User: The target is AmpD, a 1,6-anhydro-N-acetylmuramyl-L-alanine amidase from Gammaproteobacteria: MLISNHILDSAKLVRSPNYSERINDYDIRLIVIHCISLPPKIYGNSYIEDFFCNKLNTNDHEYFREIKDLRVSSHVLIKRSGEIIQFVPFNKKAWHAGLSSFKNEENCNEFSIGIELEGYHTEKYTNNQYESLVEVSKALINNYRDLNKDNIVGHSDISPERKEDPGKYFEWSYYLERL

The starting design is a 94-residue minibinder: SFEDFDKQRRILQLMNEAAMKAGLKSAPVNKIVRKITDTATLMAGLKAVLALIREKKRRAPSRDVAESEARVESLIEQLSKLPPVNLTIVLHII

Where does it sit on the target?

Model: It covers a helical stretch of the target around Tyr63 and Glu66, plus loops bearing Asp69, Leu70, Leu99, Glu106 and Glu161 to Lys163. The binder meets these with helices 1, 2 and 5 and its C-terminal residue. All structures and effects on binding here are computed, not measured.

Each variant makes one substitution in the binder's parent sequence, meaning the best design so far, and is compared with that parent.

User: Should I expect Asn30Gly to boost binding?

Model: No, expect a decline. Asn30, on binder helix 2, hydrogen-bonds to the backbone of target Leu99 and to target Arg162, which it also rests against. Glycine has no side chain to do this and tends to loosen helices, so either effect could contribute. The variant has no reliable modelled placement.

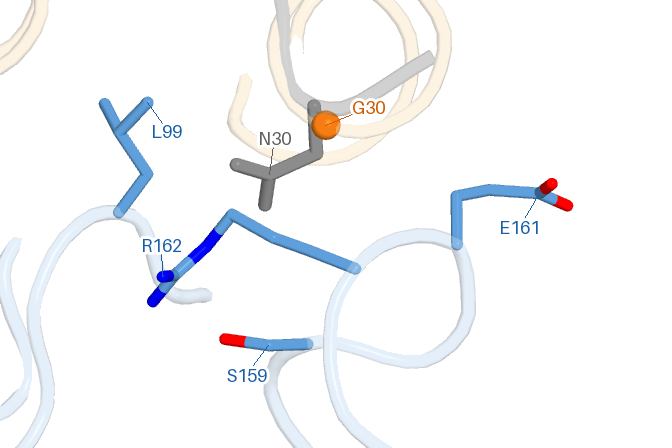
Asn30Gly, with the old side chain in gray, the new residue in orange, and target Leu99, Ser159, Glu161 and Arg162 in blue. Throughout, dashed lines are the polar contacts of just the one model drawn; the text goes by what most predictions agree on, which may be fewer bonds.

User: Does binding survive Lys25Leu intact?

Model: Yes, predicted binding is about the same. Lys25 lies in a binder loop and only grazes target Glu106, so its charge probably adds little. The variant's position on the target is uncertain, however, and the parent sequence keeps lysine.

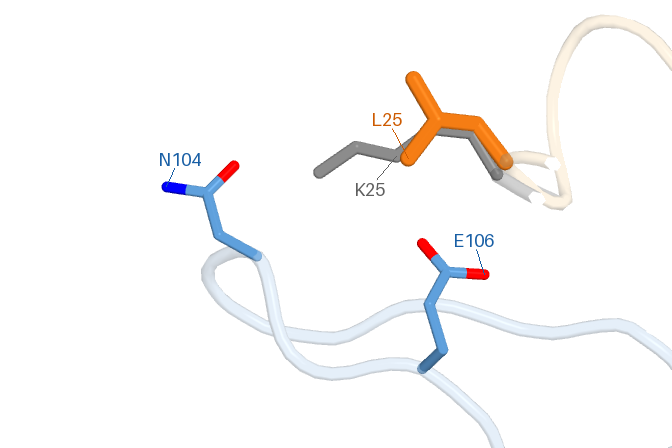
Lys25Leu beside target Asn104 and Glu106.

User: Is the Ile93Leu variant a gain or a loss for binding?

Model: Seemingly neither; the prediction is a wash. On binder helix 5, Ile93 lies against target Phe51, Ile67 and Leu70. Leucine keeps the last two and trades Phe51 for Tyr63. Elsewhere, binder Ser26 adds a hydrogen bond to the backbone of target Ser100, and binder Asn30 adds packing with target Leu99 and Glu161. The hydrophobic patch appears to accept either isomer, and isoleucine stays.

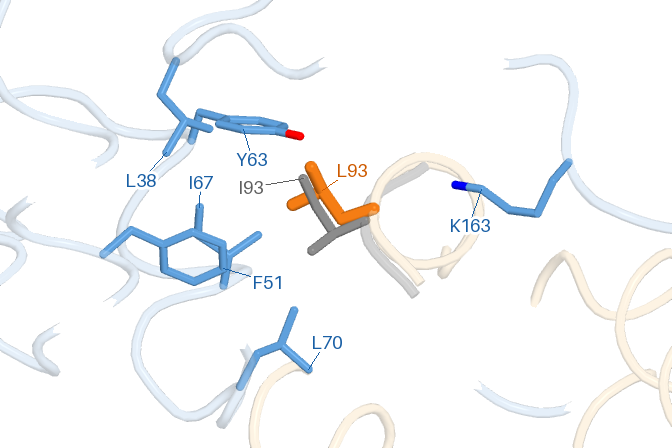
Ile93Leu among target Phe51, Tyr63, Ile67 and Leu70.

User: Does the Ile89Asp variant bind less well than the parent sequence?

Model: Yes, less well, as modelled. Ile89, also on binder helix 5, leans on target Tyr63 and Glu66. Aspartate removes hydrophobic surface and brings a negative charge near that glutamate. Both are plausible costs, though the variant's own contacts cannot be read with confidence.

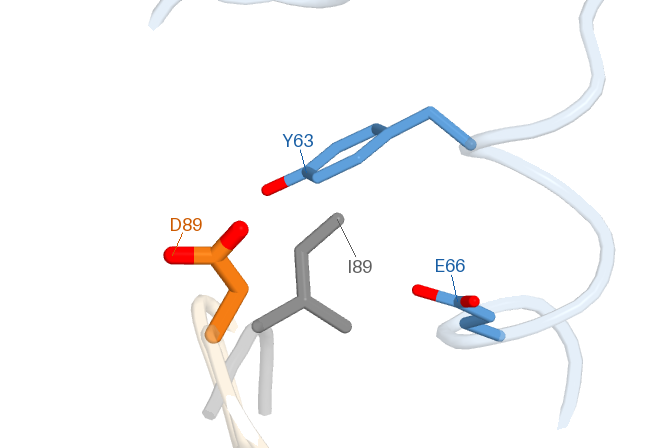
Ile89Asp, laid onto the parent's pose, with target Tyr63 and Glu66.

User: Should I expect Ser26Met to strengthen binding?

Model: No, a decline is predicted. Ser26, on binder helix 2, nestles against target Leu99 and Ser100 and hydrogen-bonds to target Glu106 through both backbone and side chain. Methionine lacks the hydroxyl and may be too long for the space. No dependable pose emerges for it.

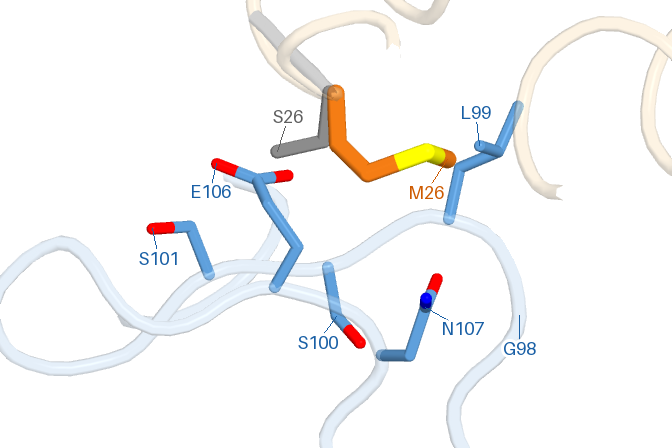
Ser26Met, overlaid on the parent's pose, with target Leu99, Ser100, Glu106 and Asn107.

User: Does binding hold up under Val33Glu?

Model: No, it is predicted to weaken. Val33, on binder helix 2, only brushes target Arg162, and the variant cannot be placed reliably, so contacts do not explain the loss. Glutamate could in principle pair with arginine, but a nearby opposite charge is no guarantee of a gain.

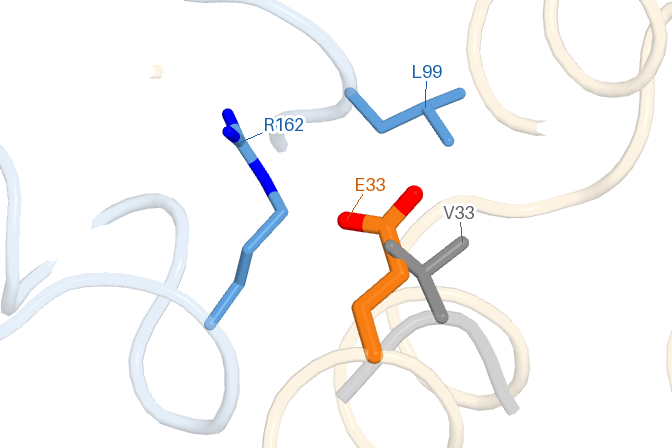
Val33Glu near target Leu99 and Arg162.

User: In your view, is Ser26Asn a gain or a loss?

Model: Seemingly a loss in predicted binding, with the pose left uncertain. Asparagine can form hydrogen bonds, but it is larger than serine and may not meet target Glu106 with the same geometry. Since both a polar and a nonpolar replacement fare worse, this binder position probably depends on serine's small size, its hydroxyl, or both.

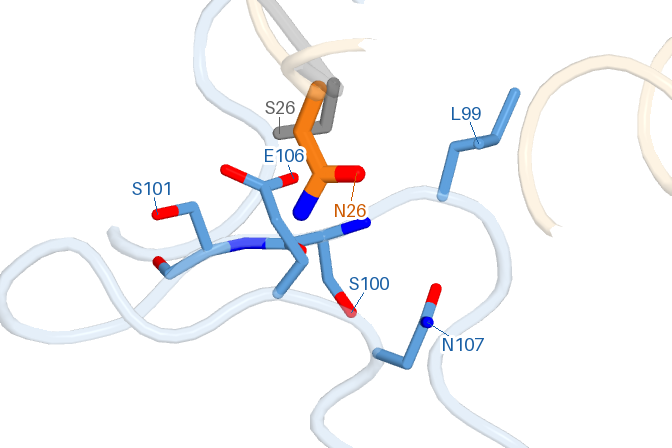
Ser26Asn, laid onto the parent's pose, with target Leu99, Ser100 and Glu106.

User: Does the Asp6Ala variant bind less well than the parent sequence?

Model: No, it is predicted to bind far better. Asp6, on binder helix 1, holds a negative charge close to target Asp69. Alanine is neutral and settles against target Lys68 and Asp69. Along the same helix, Phe2 gains contact with target Glu62, Arg9 forms a salt bridge with target Glu66, and Arg10 reaches target Asp69. Removing the repulsion likely lets the helix seat better. This variant becomes the parent sequence.

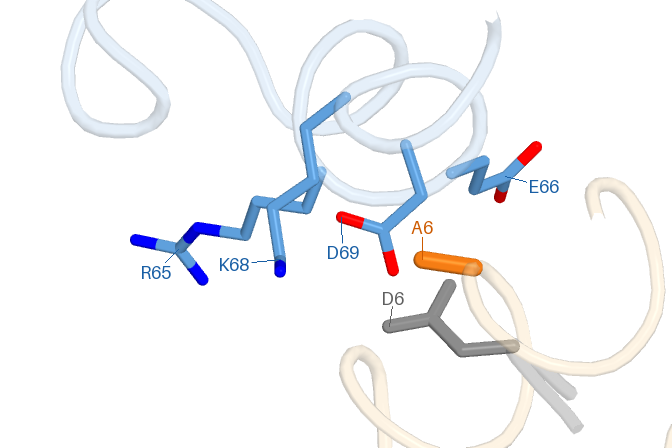
Asp6Ala facing target Arg65, Glu66, Lys68 and Asp69.

User: Should I expect a boost from Gln13Tyr?

Model: No, expect a steep decline. In the current parent, Gln13 on binder helix 1 lies against target Leu70 and Arg71 and hydrogen-bonds to the Arg71 backbone. A rigid, bulky tyrosine probably cannot reproduce that bond, although there is no trustworthy pose to confirm this.

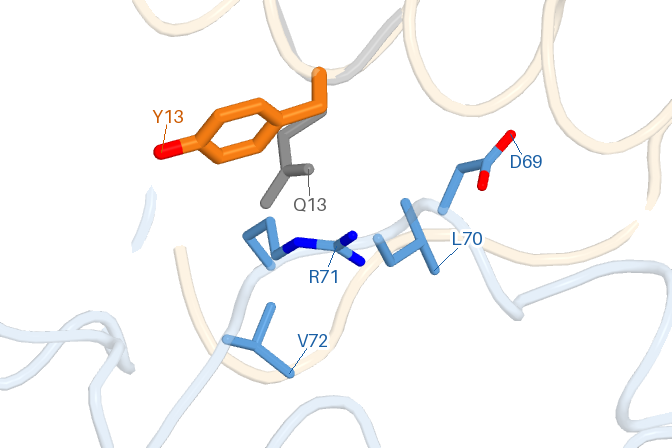
Gln13Tyr, overlaid on the parent's pose, with target Asp69, Leu70, Arg71 and Val72.

User: Does binding survive Ala19Trp intact?

Model: No, it weakens sharply in the prediction. Ala19, on binder helix 1, makes only glancing contact with target Leu99. Tryptophan may crowd the interface or the binder's own fold, but its placement is unresolved. A residue with little contact does not necessarily have room to grow.

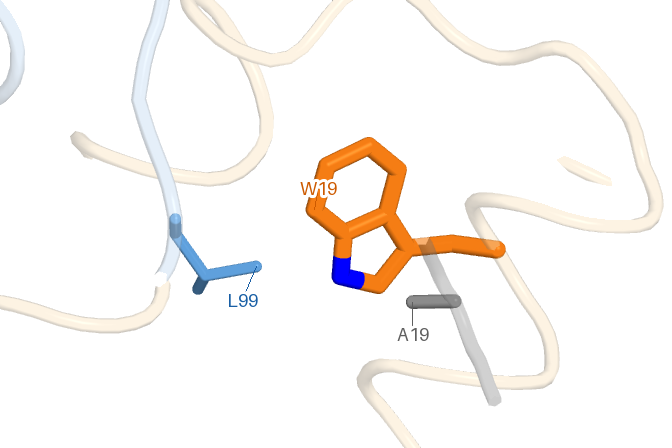
Ala19Trp next to target Leu99.

User: Would you call Met20Phe a gain or a loss?

Model: A large predicted loss. Met20, on binder helix 1, fits against target Gly98, Leu99 and Asn107. Methionine can bend to follow a loop surface, whereas a phenyl ring is flat and rigid. The variant yields no clear pose, but shape seems to matter here beyond hydrophobicity.

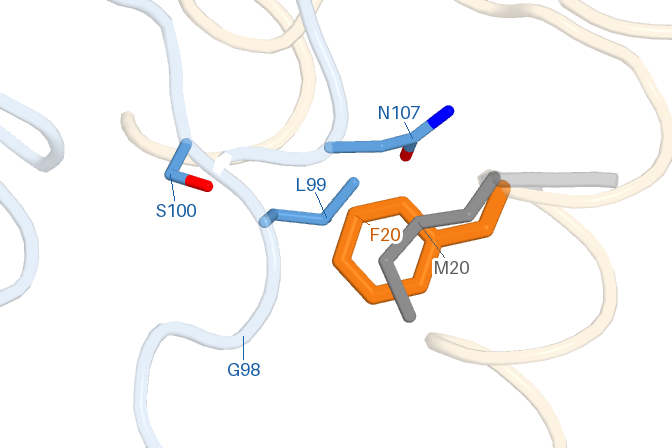
Met20Phe with target Gly98, Leu99, Ser100 and Asn107.

User: Does the Asn30His variant bind less well than the parent sequence?

Model: Yes, far less well, by prediction. Binder Asn30 links two target loops through its hydrogen bonds to the Leu99 backbone and Arg162. Histidine also has a donor and an acceptor, but its larger ring presumably puts them in unsuitable places. How this variant would sit is unclear.

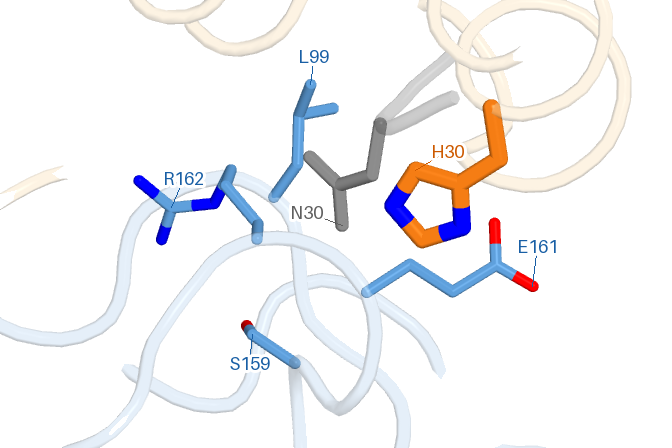
Asn30His with target Leu99, Ser159, Glu161 and Arg162.

User: Should I expect Gln13Ile to improve binding?

Model: No, expect a decline. Isoleucine still touches target Leu70 but loses glutamine's packing and backbone hydrogen bond with target Arg71. Binder Phe2 also loses target Glu62, and binder Ala6 loses target Lys68 and Asp69. A new hydrogen bond from the backbone of binder Ile93 to target Lys163 apparently does not compensate. Together with the tyrosine result, this suggests that glutamine helps anchor helix 1.

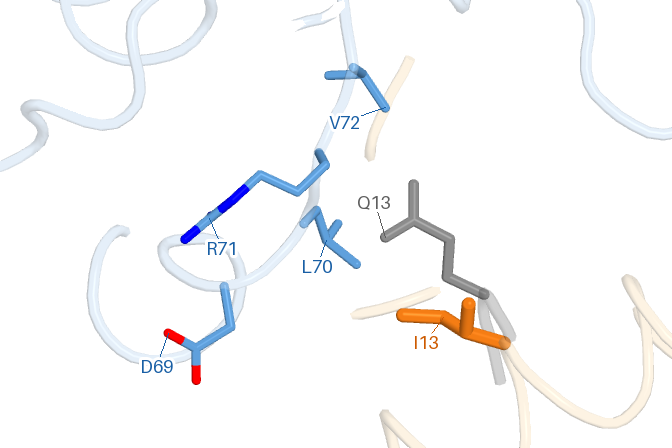
Gln13Ile beside target Asp69, Leu70, Arg71 and Val72.

User: Does binding survive Asn30Gly now that the parent sequence carries Ala6?

Model: No, predicted binding weakens greatly. Glycine again removes the side chain that bonds to target Leu99 and Arg162, and again no convincing pose results. The improvement on binder helix 1 does not seem to make this helix 2 contact dispensable.

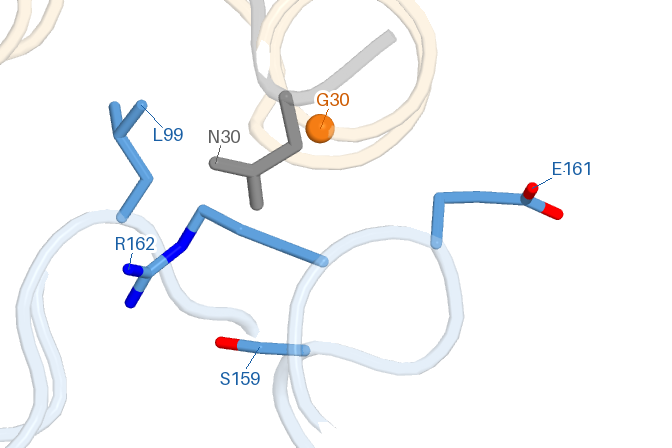
Asn30Gly with target Leu99, Ser159, Glu161 and Arg162.

User: Is the Arg9Ala variant a gain or a loss, in your view?

Model: Seemingly a large gain in predicted binding. Arg9, on binder helix 1, engages target Glu66 through packing, a salt bridge and a hydrogen bond to its backbone. Alanine gives these up and touches target Leu70 instead.

The contacts alone do not account for so large a gain. One possibility is that immobilizing arginine and stripping away its water cost more than its bonds repay, while alanine favors a helix and suits a neighboring leucine. The parent sequence now carries Asp6Ala and Arg9Ala.

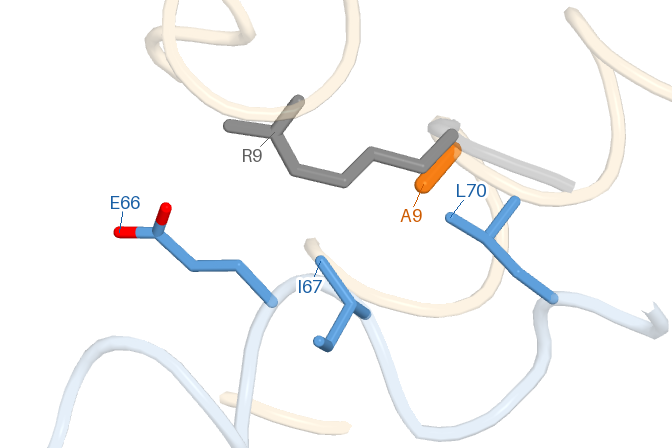
Arg9Ala near target Glu66, Ile67 and Leu70.

User: Does Ile93Leu, made in this parent sequence, leave it binding less well?

Model: No, about as well, as modelled. Binder Ile93 now contacts target Phe51, Tyr63 and Leu70. Leucine drops Tyr63 and adds target Ile36, Leu38 and Ile67, while binder Val90 picks up target Leu70. Touching more residues brings no clear advantage, perhaps because both isomers bury similar surface. Isoleucine is retained.

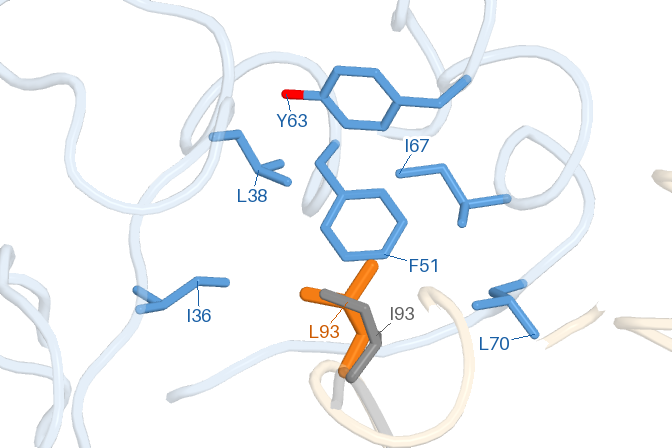
Ile93Leu among target Ile36, Leu38, Phe51, Tyr63, Ile67 and Leu70.

User: Should I expect Phe2His to boost binding?

Model: Yes, a boost is predicted. Near the start of binder helix 1, Phe2 rests on target Arg65 and Lys68. Histidine keeps Arg65 and exchanges Lys68 for target Glu62, and binder Asn30 gains a hydrogen bond to target Glu161. A smaller, polar ring plausibly suits this charged surface better. The substitution is carried forward.

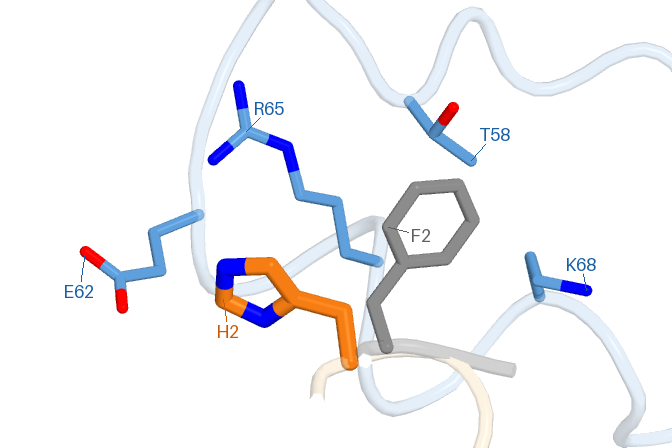
Phe2His with target Thr58, Glu62, Arg65 and Lys68.

User: Which design comes out best overall?

Model: The one combining Phe2His, Asp6Ala and Arg9Ala. It is predicted to bind far better than the start, and its interface is modelled with confidence.

Its sequence is: SHEDFAKQARILQLMNEAAMKAGLKSAPVNKIVRKITDTATLMAGLKAVLALIREKKRRAPSRDVAESEARVESLIEQLSKLPPVNLTIVLHII

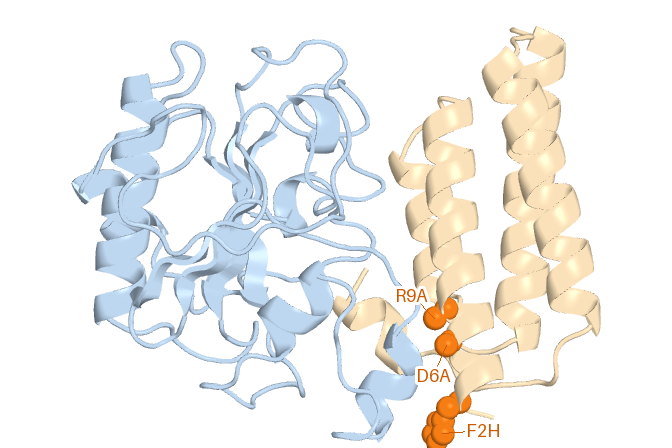
The final complex, with the target in pale blue, the binder in pale orange, and the Phe2His, Asp6Ala and Arg9Ala side chains as orange spheres.

User: What does this target want from a binder?

Model: Along binder helix 1, the predictions favor a polar ring at position 2, facing target Glu62 and Arg65, and small, neutral side chains at 6 and 9, facing target Lys68 to Leu70. Further along, they favor glutamine at 13 to reach the backbone of target Arg71, and flexible methionine at 20 against target Leu99.

On binder helix 2, they favor compact hydrogen-bonding residues: serine at 26 for target Glu106, and asparagine at 30 for target Leu99, Glu161 and Arg162. On helix 5, they favor isoleucine at 89 against target Tyr63, and accept isoleucine or leucine at 93 against target Phe51 and Leu70.

They argue against acidic residues at binder positions 6, 33 and 89, arginine at 9 despite its salt bridge, and bulky rings at 13, 19 and 20. They also discourage replacing the hydrogen-bonding side chains at 13, 26 and 30, where every substitution tried lowers predicted binding.